Scientist: The target is the transcription elongation factor GreAB from Burkholderiales.

Target sequence: MSTDPSGERLLTELDHVRLNRLLGRHHQPDLDEVLAQTAVVASHEVTADTVTMNSRVEVSELASGRRQILTLCYPQDADPAQARISVLSPAGAALIGRRAGSLVTWQQPGGQVARVHLLRILFQPEASGDYLA

Starting nanobody, numbered sequentially along the chain: EVQLVESGGGTVQPGGSLRLSCEVSGTISRITYMGWDRQAPGKQRELVATIVADGSIGYADSVKGRFAISRDKDKNTVYLEMNNLKPEDTAVYYCDVSAILRGTGRIASSWGQGTQVTVSS

A model of the two together, with the target as the first chain:
Amino acid sequence: MSTDPSGERLLTELDHVRLNRLLGRHHQPDLDEVLAQTAVVASHEVTADTVTMNSRVEVSELASGRRQILTLCYPQDADPAQARISVLSPAGAALIGRRAGSLVTWQQPGGQVARVHLLRILFQPEASGDYLA
Amino acid sequence: EVQLVESGGGTVQPGGSLRLSCEVSGTISRITYMGWDRQAPGKQRELVATIVADGSIGYADSVKGRFAISRDKDKNTVYLEMNNLKPEDTAVYYCDVSAILRGTGRIASSWGQGTQVTVSS
Repeated sequence: MSTDPSGERLLTELDHVRLNRLLGRHHQPDLDEVLAQTAVVASHEVTADTVTMNSRVEVSELASGRRQILTLCYPQDADPAQARISVLSPAGAALIGRRAGSLVTWQQPGGQVARVHLLRILFQPEASGDYLA
Repeated sequence: EVQLVESGGGTVQPGGSLRLSCEVSGTISRITYMGWDRQAPGKQRELVATIVADGSIGYADSVKGRFAISRDKDKNTVYLEMNNLKPEDTAVYYCDVSAILRGTGRIASSWGQGTQVTVSS
């Protein structure tokens, strides 16, 4: 029985292919594990409450209740000032493929564990009909 | 759409208790989260308590140990039990819900109209 707090993941076929190519050039063991264990579906089959690449999501910190809006993106598009976080970051790897309504955790630099509720998906490319994003 | 009806607010003395409720209705296939925010006069809205679909619960530091959130899945109702109330808890309390709509599968979010809680000595 698994004790892993990260939970099950669902990726689109496109995200799965692109993330595997990304990991051919980068080291991120959490994301490696996600890709090894994830379920994969066609882009038109992914549910609207699933975090996909380029999704914009709202989270809240369990400790403080502070809300935050994030966009999950590929590293070349990352921009911390606009809350665009790389999928290679600990937070990005923890969020990709998770469903809204989940507890999501990751280890921060410095060793502390972040805990957030993934409250909602504000924008998902697939739900907007963009299967190539 | 998602519709919310909040109730249970009122005026109590410090140390008192209130129970807020929020009944959620609409064309819903799945509620992703339910929670409570509050806004005191002249202050920004703050999250108070959250319960998400997987059952995980979170509280703001200012209410931990005093407030308890729970839900009744049969009635799509979320509750906030507020104990040992303090004057700084005085605010309008808003129910906050996110859900997946039946038919379209799209996400909808809604806030209630708010219920006043006043804690006065």

Structures and changes in binding are all predictions here, not measurements.

What comes of swapping the binder's Y to F at position 33, in CDR1, and R to Y at position 106, in CDR3?

Colleague: The pair ranks higher and becomes the working design. F33 gives up tyrosine's hydrogen bonds to target R67 and R120 but still rests against L119 and R120. R106 only grazed the target, whereas Y106 lies against its A48, D49 and I121 and hydrogen-bonds to the I121 backbone. That new surface may outweigh the lost bonds, though this round can't separate the swaps.

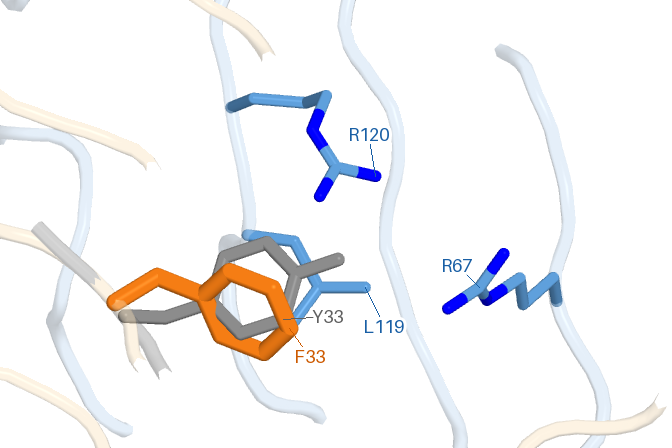
Y to F at position 33 near target R67, L119 and R120, with the old side chain gray, the new one orange and the target blue. These views use one predicted model apiece and draw its polar contacts as dashes; only those that persist from model to model count as bonds in the text.

Scientist: What about T to I at position 32, in CDR1, with Y to A at 106?

Colleague: A predicted loss, so both are dropped. Isoleucine touches target A100 as threonine did, but little alanine keeps none of the tyrosine's contacts. Binder A108 also loses its backbone hydrogen bond to target R120.

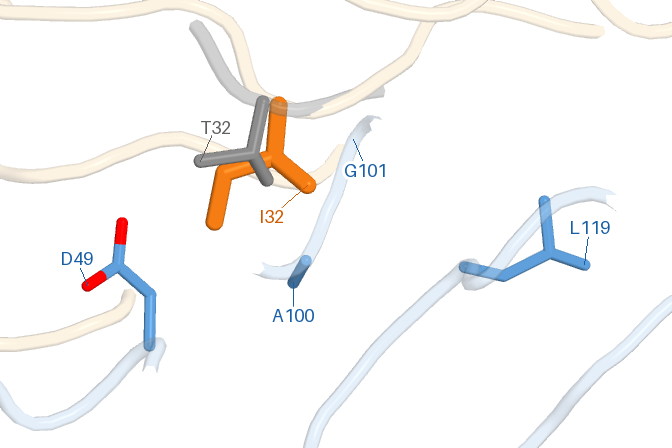
T to I at position 32, with target D49, A100, G101 and L119.

Scientist: In CDR2, S to Y at position 56 and I to L at 57?

Colleague: That ranks much lower, and no reliable complex emerges. S56 hydrogen-bonded to target H117, while I57 only brushed L62 and H117. A bulky ring may not fit where serine sat, but either swap could be responsible.

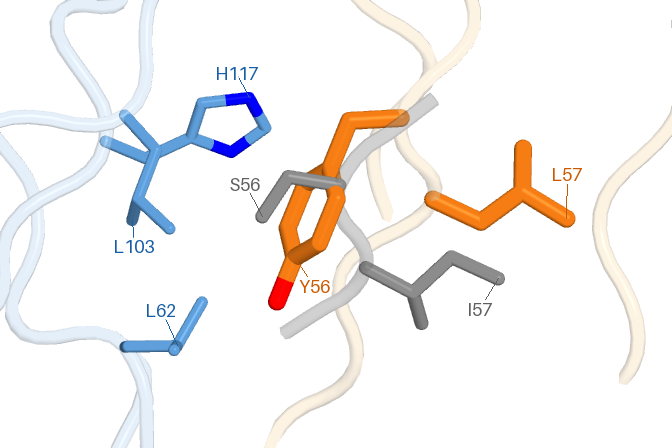
S to Y at position 56 and I to L at 57, with target L62, L103 and H117.

Scientist: And Y to R at position 59, also in CDR2?

Colleague: The predicted effect is strongly negative. Both residues only skim the target loop around L62 and A63, so direct contacts explain little. Elsewhere, binder K64 loses its bond to the target's A63 backbone, and Y106 leaves A48 and D49. Perhaps the ring helps set the binder's angle.

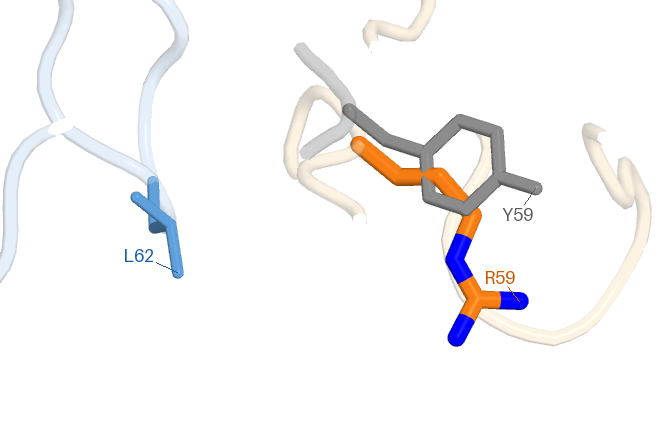
Y to R at position 59, beside target L62.

Scientist: How does R to Y at position 30, in CDR1, fare with G to M at 58, in CDR2?

Colleague: It brings a large predicted loss, with the binder's placement uncertain. R30 formed a salt bridge with target D49, which neutral tyrosine cannot do. Methionine also adds bulk where glycine lay near target L62 and H117. Either might hurt.

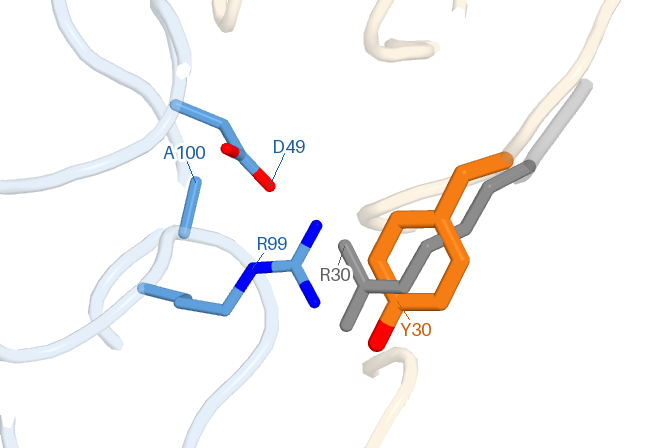
R to Y at position 30, overlaid on the earlier pose, with target D49, R99 and A100.

Scientist: What does I to L at position 100, in CDR3, do?

Colleague: It gives a predicted gain and joins the working design. Isoleucine touched target D49; leucine reaches A48 as well, and binder S109 picks up a hydrogen bond to target R120. Leucine branches farther from the backbone, which may suit this loop's shape better.

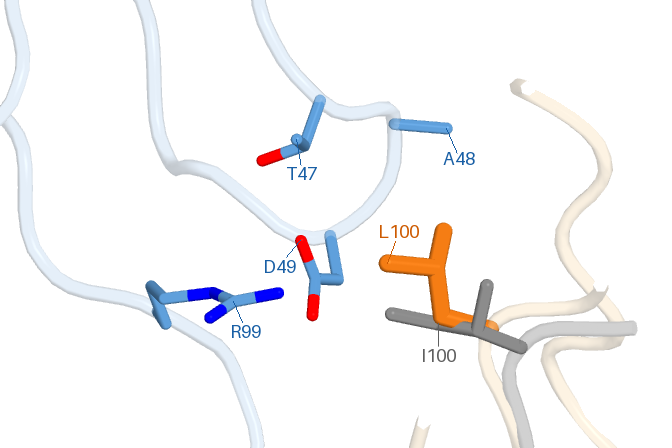
I to L at position 100, with target T47, A48, D49 and R99.

Scientist: In CDR2, T to N at position 50 and D to I at 54?

Colleague: The design ranks far lower and finds no dependable orientation. Binder T50 hydrogen-bonded to target H117, and D54 to the backbone at target G101 and L103. Isoleucine's side chain cannot hydrogen-bond, and asparagine puts its polar group farther out than threonine, so both sites may suffer.

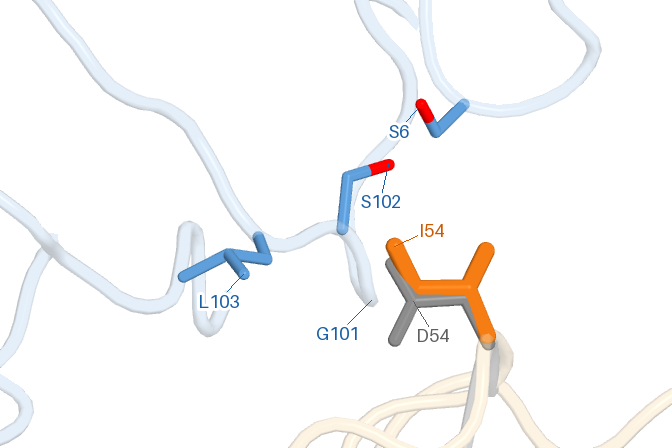
D to I at position 54, overlaid on the earlier pose, with target S6, G101, S102 and L103.

Scientist: T to R at position 32, alone?

Colleague: A large predicted loss, without a trustworthy structure. Threonine sat against target A100. Arginine is probably too long for that spot, and brings positive charge near target R99.

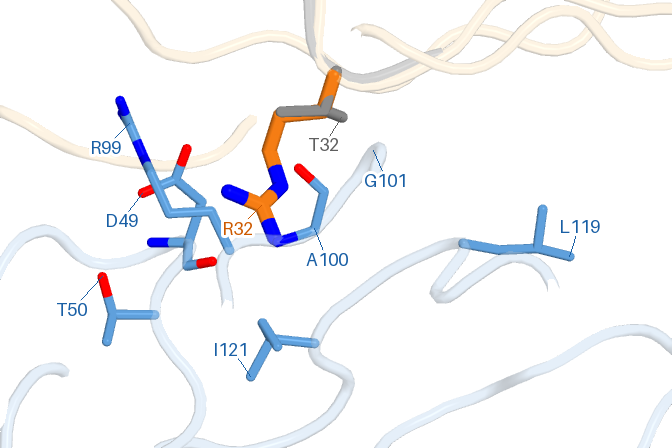
T to R at position 32, overlaid on the earlier pose, with target residues including R99, A100 and L119.

Scientist: And V to K at position 52, in CDR2?

Colleague: The predicted effect is heavily negative, and the docking is unresolved. Valine nestled against target G101 and H117. A long, charged lysine is presumably hard to bury there.

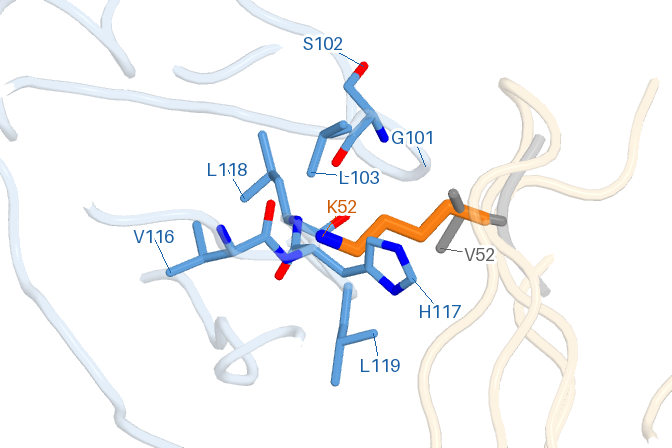
V to K at position 52, overlaid on the earlier pose, with target residues including G101, L103 and H117.

Scientist: Suppose T to I at position 32 comes with D to H at 54?

Colleague: It ranks much lower, with no clear binding geometry. The binder still docked with I32 earlier, which casts suspicion on histidine replacing the compact aspartate beside target S102 and L103. The swaps could also act together.

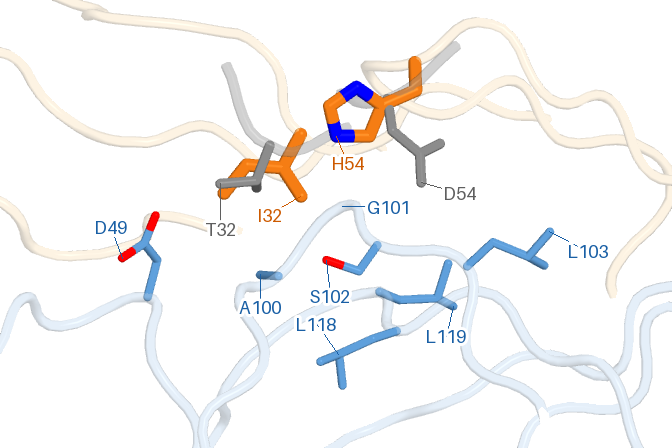
T to I at position 32 and D to H at 54, with target residues including A100, S102 and L103.

Scientist: What about D to R at position 54, plus D to N at 96 in CDR3?

Colleague: The predicted loss is large, and the model can't place the binder reliably. One swap reverses the charge beside target S102 and L103. The other removes the charge behind D96's salt bridge to target R120. Their shares are unknown.

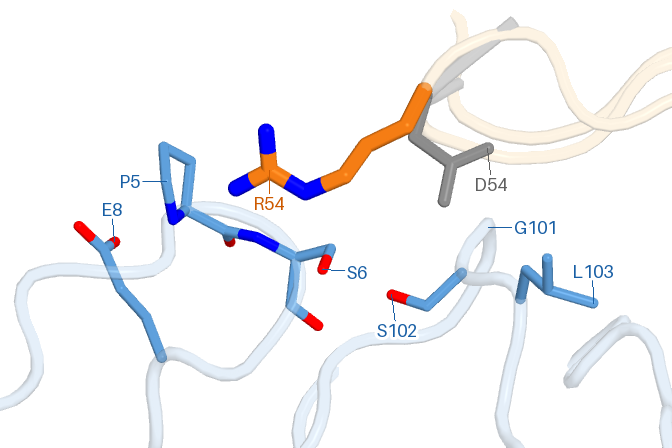
D to R at position 54, overlaid on the earlier pose, with target residues including G101, S102 and L103.

Scientist: S to T at position 98, in CDR3?

Colleague: That ranks far lower. Serine made only glancing contact with target L119 and R120, while threonine gains a hydrogen bond to R120. The contacts don't explain the drop; an added bond is no guarantee of a predicted gain.

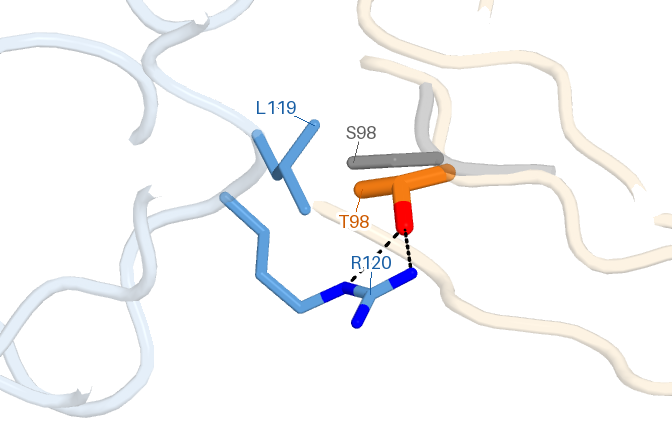
S to T at position 98, with target L119 and R120.

Scientist: G to S at position 58 together with D to F at 96?

Colleague: The predicted effect is sharply negative, with no credible complex. Phenylalanine cannot keep the salt bridge to target R120, and serine adds a side chain near target L62 and H117. Each position has also changed in another pair with a large predicted loss, but never alone.

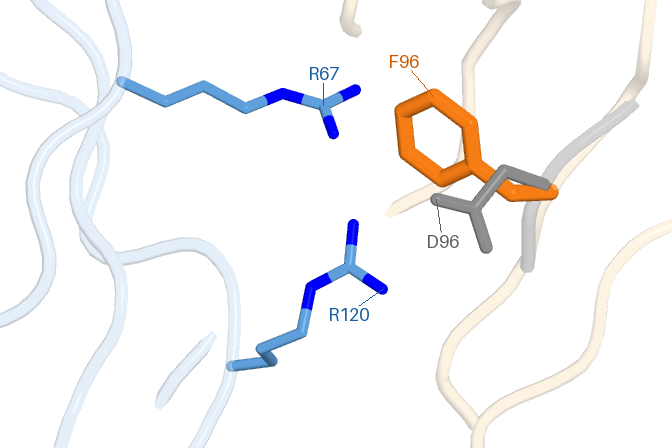
D to F at position 96, overlaid on the earlier pose, with target R67 and R120.

Scientist: How about T to G at position 32 and I to T at 57?

Colleague: This ranks higher, and both enter the working design. G32 eases off target A100, and T57 touches the target as lightly as isoleucine did. Binder A53 and D54 lose their backbone bonds to target G101, but Y59 pairs backbone to backbone with target L62 and G65, and S98 bonds to the target's L119 backbone. The smaller residues may let the binder settle differently, though neither can take sole credit.

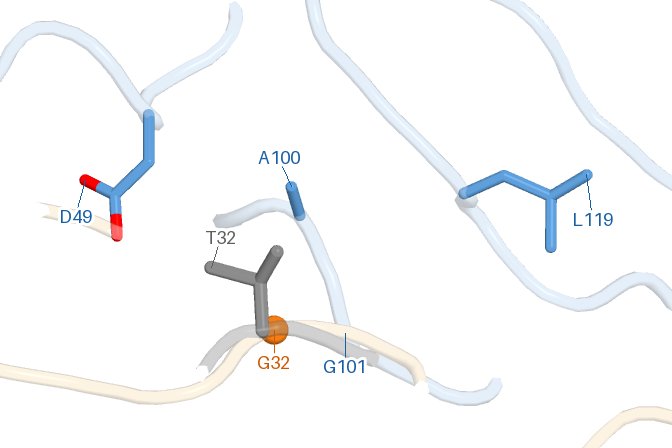
T to G at position 32, with target D49, A100, G101 and L119.

Scientist: T to S at position 50 and V to S at 52?

Colleague: Together they give a large predicted loss. Both still reach target H117, but position 50 loses contact with target L119 and position 52 with G101. Trimming these side chains probably leaves the interface less well filled.

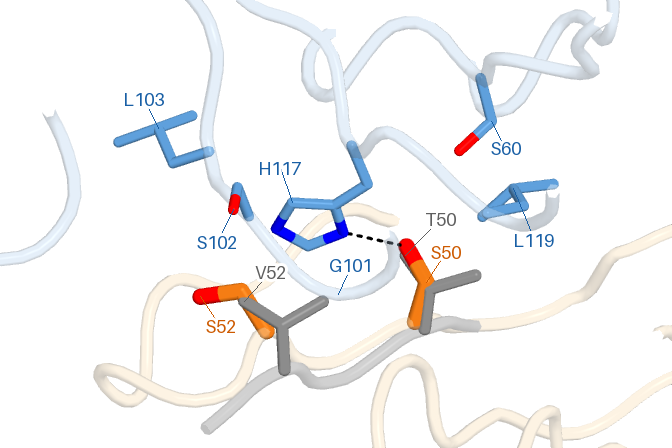
T to S at position 50 and V to S at 52, with target residues including G101, H117 and L119.

Scientist: S to Q at position 56 with S to M at 98?

Colleague: The pair ranks much lower, and its binding mode is uncertain. The serines hydrogen-bonded to target H117 and the L119 backbone, respectively. Longer side chains may push the binder away from that strand.

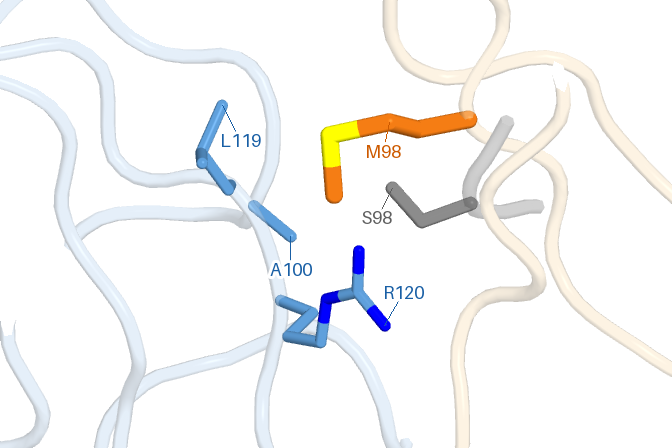
S to M at position 98, with target A100, L119 and R120.

Scientist: And Y to N at position 106?

Colleague: The predicted effect is negative. Asparagine holds none of the ring's contacts with target A48, D49 and I121, and binder A108 comes away from target R120. This echoes alanine, and as a lone swap it suggests the tyrosine itself matters.

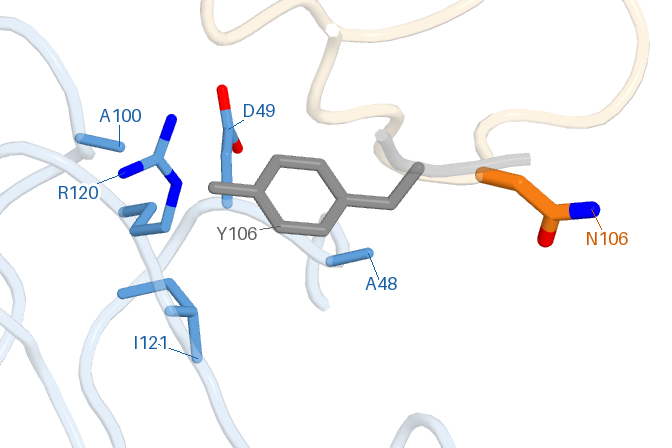
Y to N at position 106, with target A48, D49, A100, R120 and I121.

Scientist: Which design comes out best overall?

Colleague: The working design carrying G32, F33, T57, L100 and Y106. It ranks far higher than the start, with a confidently predicted interface.

Its sequence: EVQLVESGGGTVQPGGSLRLSCEVSGTISRIGFMGWDRQAPGKQRELVATIVADGSTGYADSVKGRFAISRDKDKNTVYLEMNNLKPEDTAVYYCDVSALLRGTGYIASSWGQGTQVTVSS

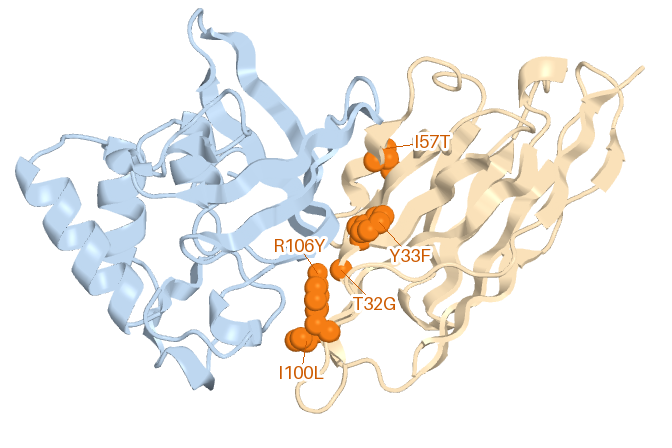
The whole final complex, with the target pale blue, the binder pale orange and side chains that differ from the start as orange spheres.

Scientist: So what does this target want from a binder?

Colleague: The predictions favor covering its T47 to D49 loop and I121 with leucine at binder position 100 and tyrosine at 106, while F33 rests on target L119 and R120. They favor keeping complementary charges: binder R30 opposite target D49, framework D37 opposite target R67, and D96 opposite target R120, although none was changed alone.

Around target H117 and L119, they favor compact binder residues: polar T50, S56 and S98, and nonpolar V52. Binder Y59 is best kept, as probably are D54 and G58, and position 32 seems to need a small residue. The things to avoid are long or charged side chains at 32 and 52, enlarging the two serines, trimming 50 and 52 together, and removing the ring at 59 or 106.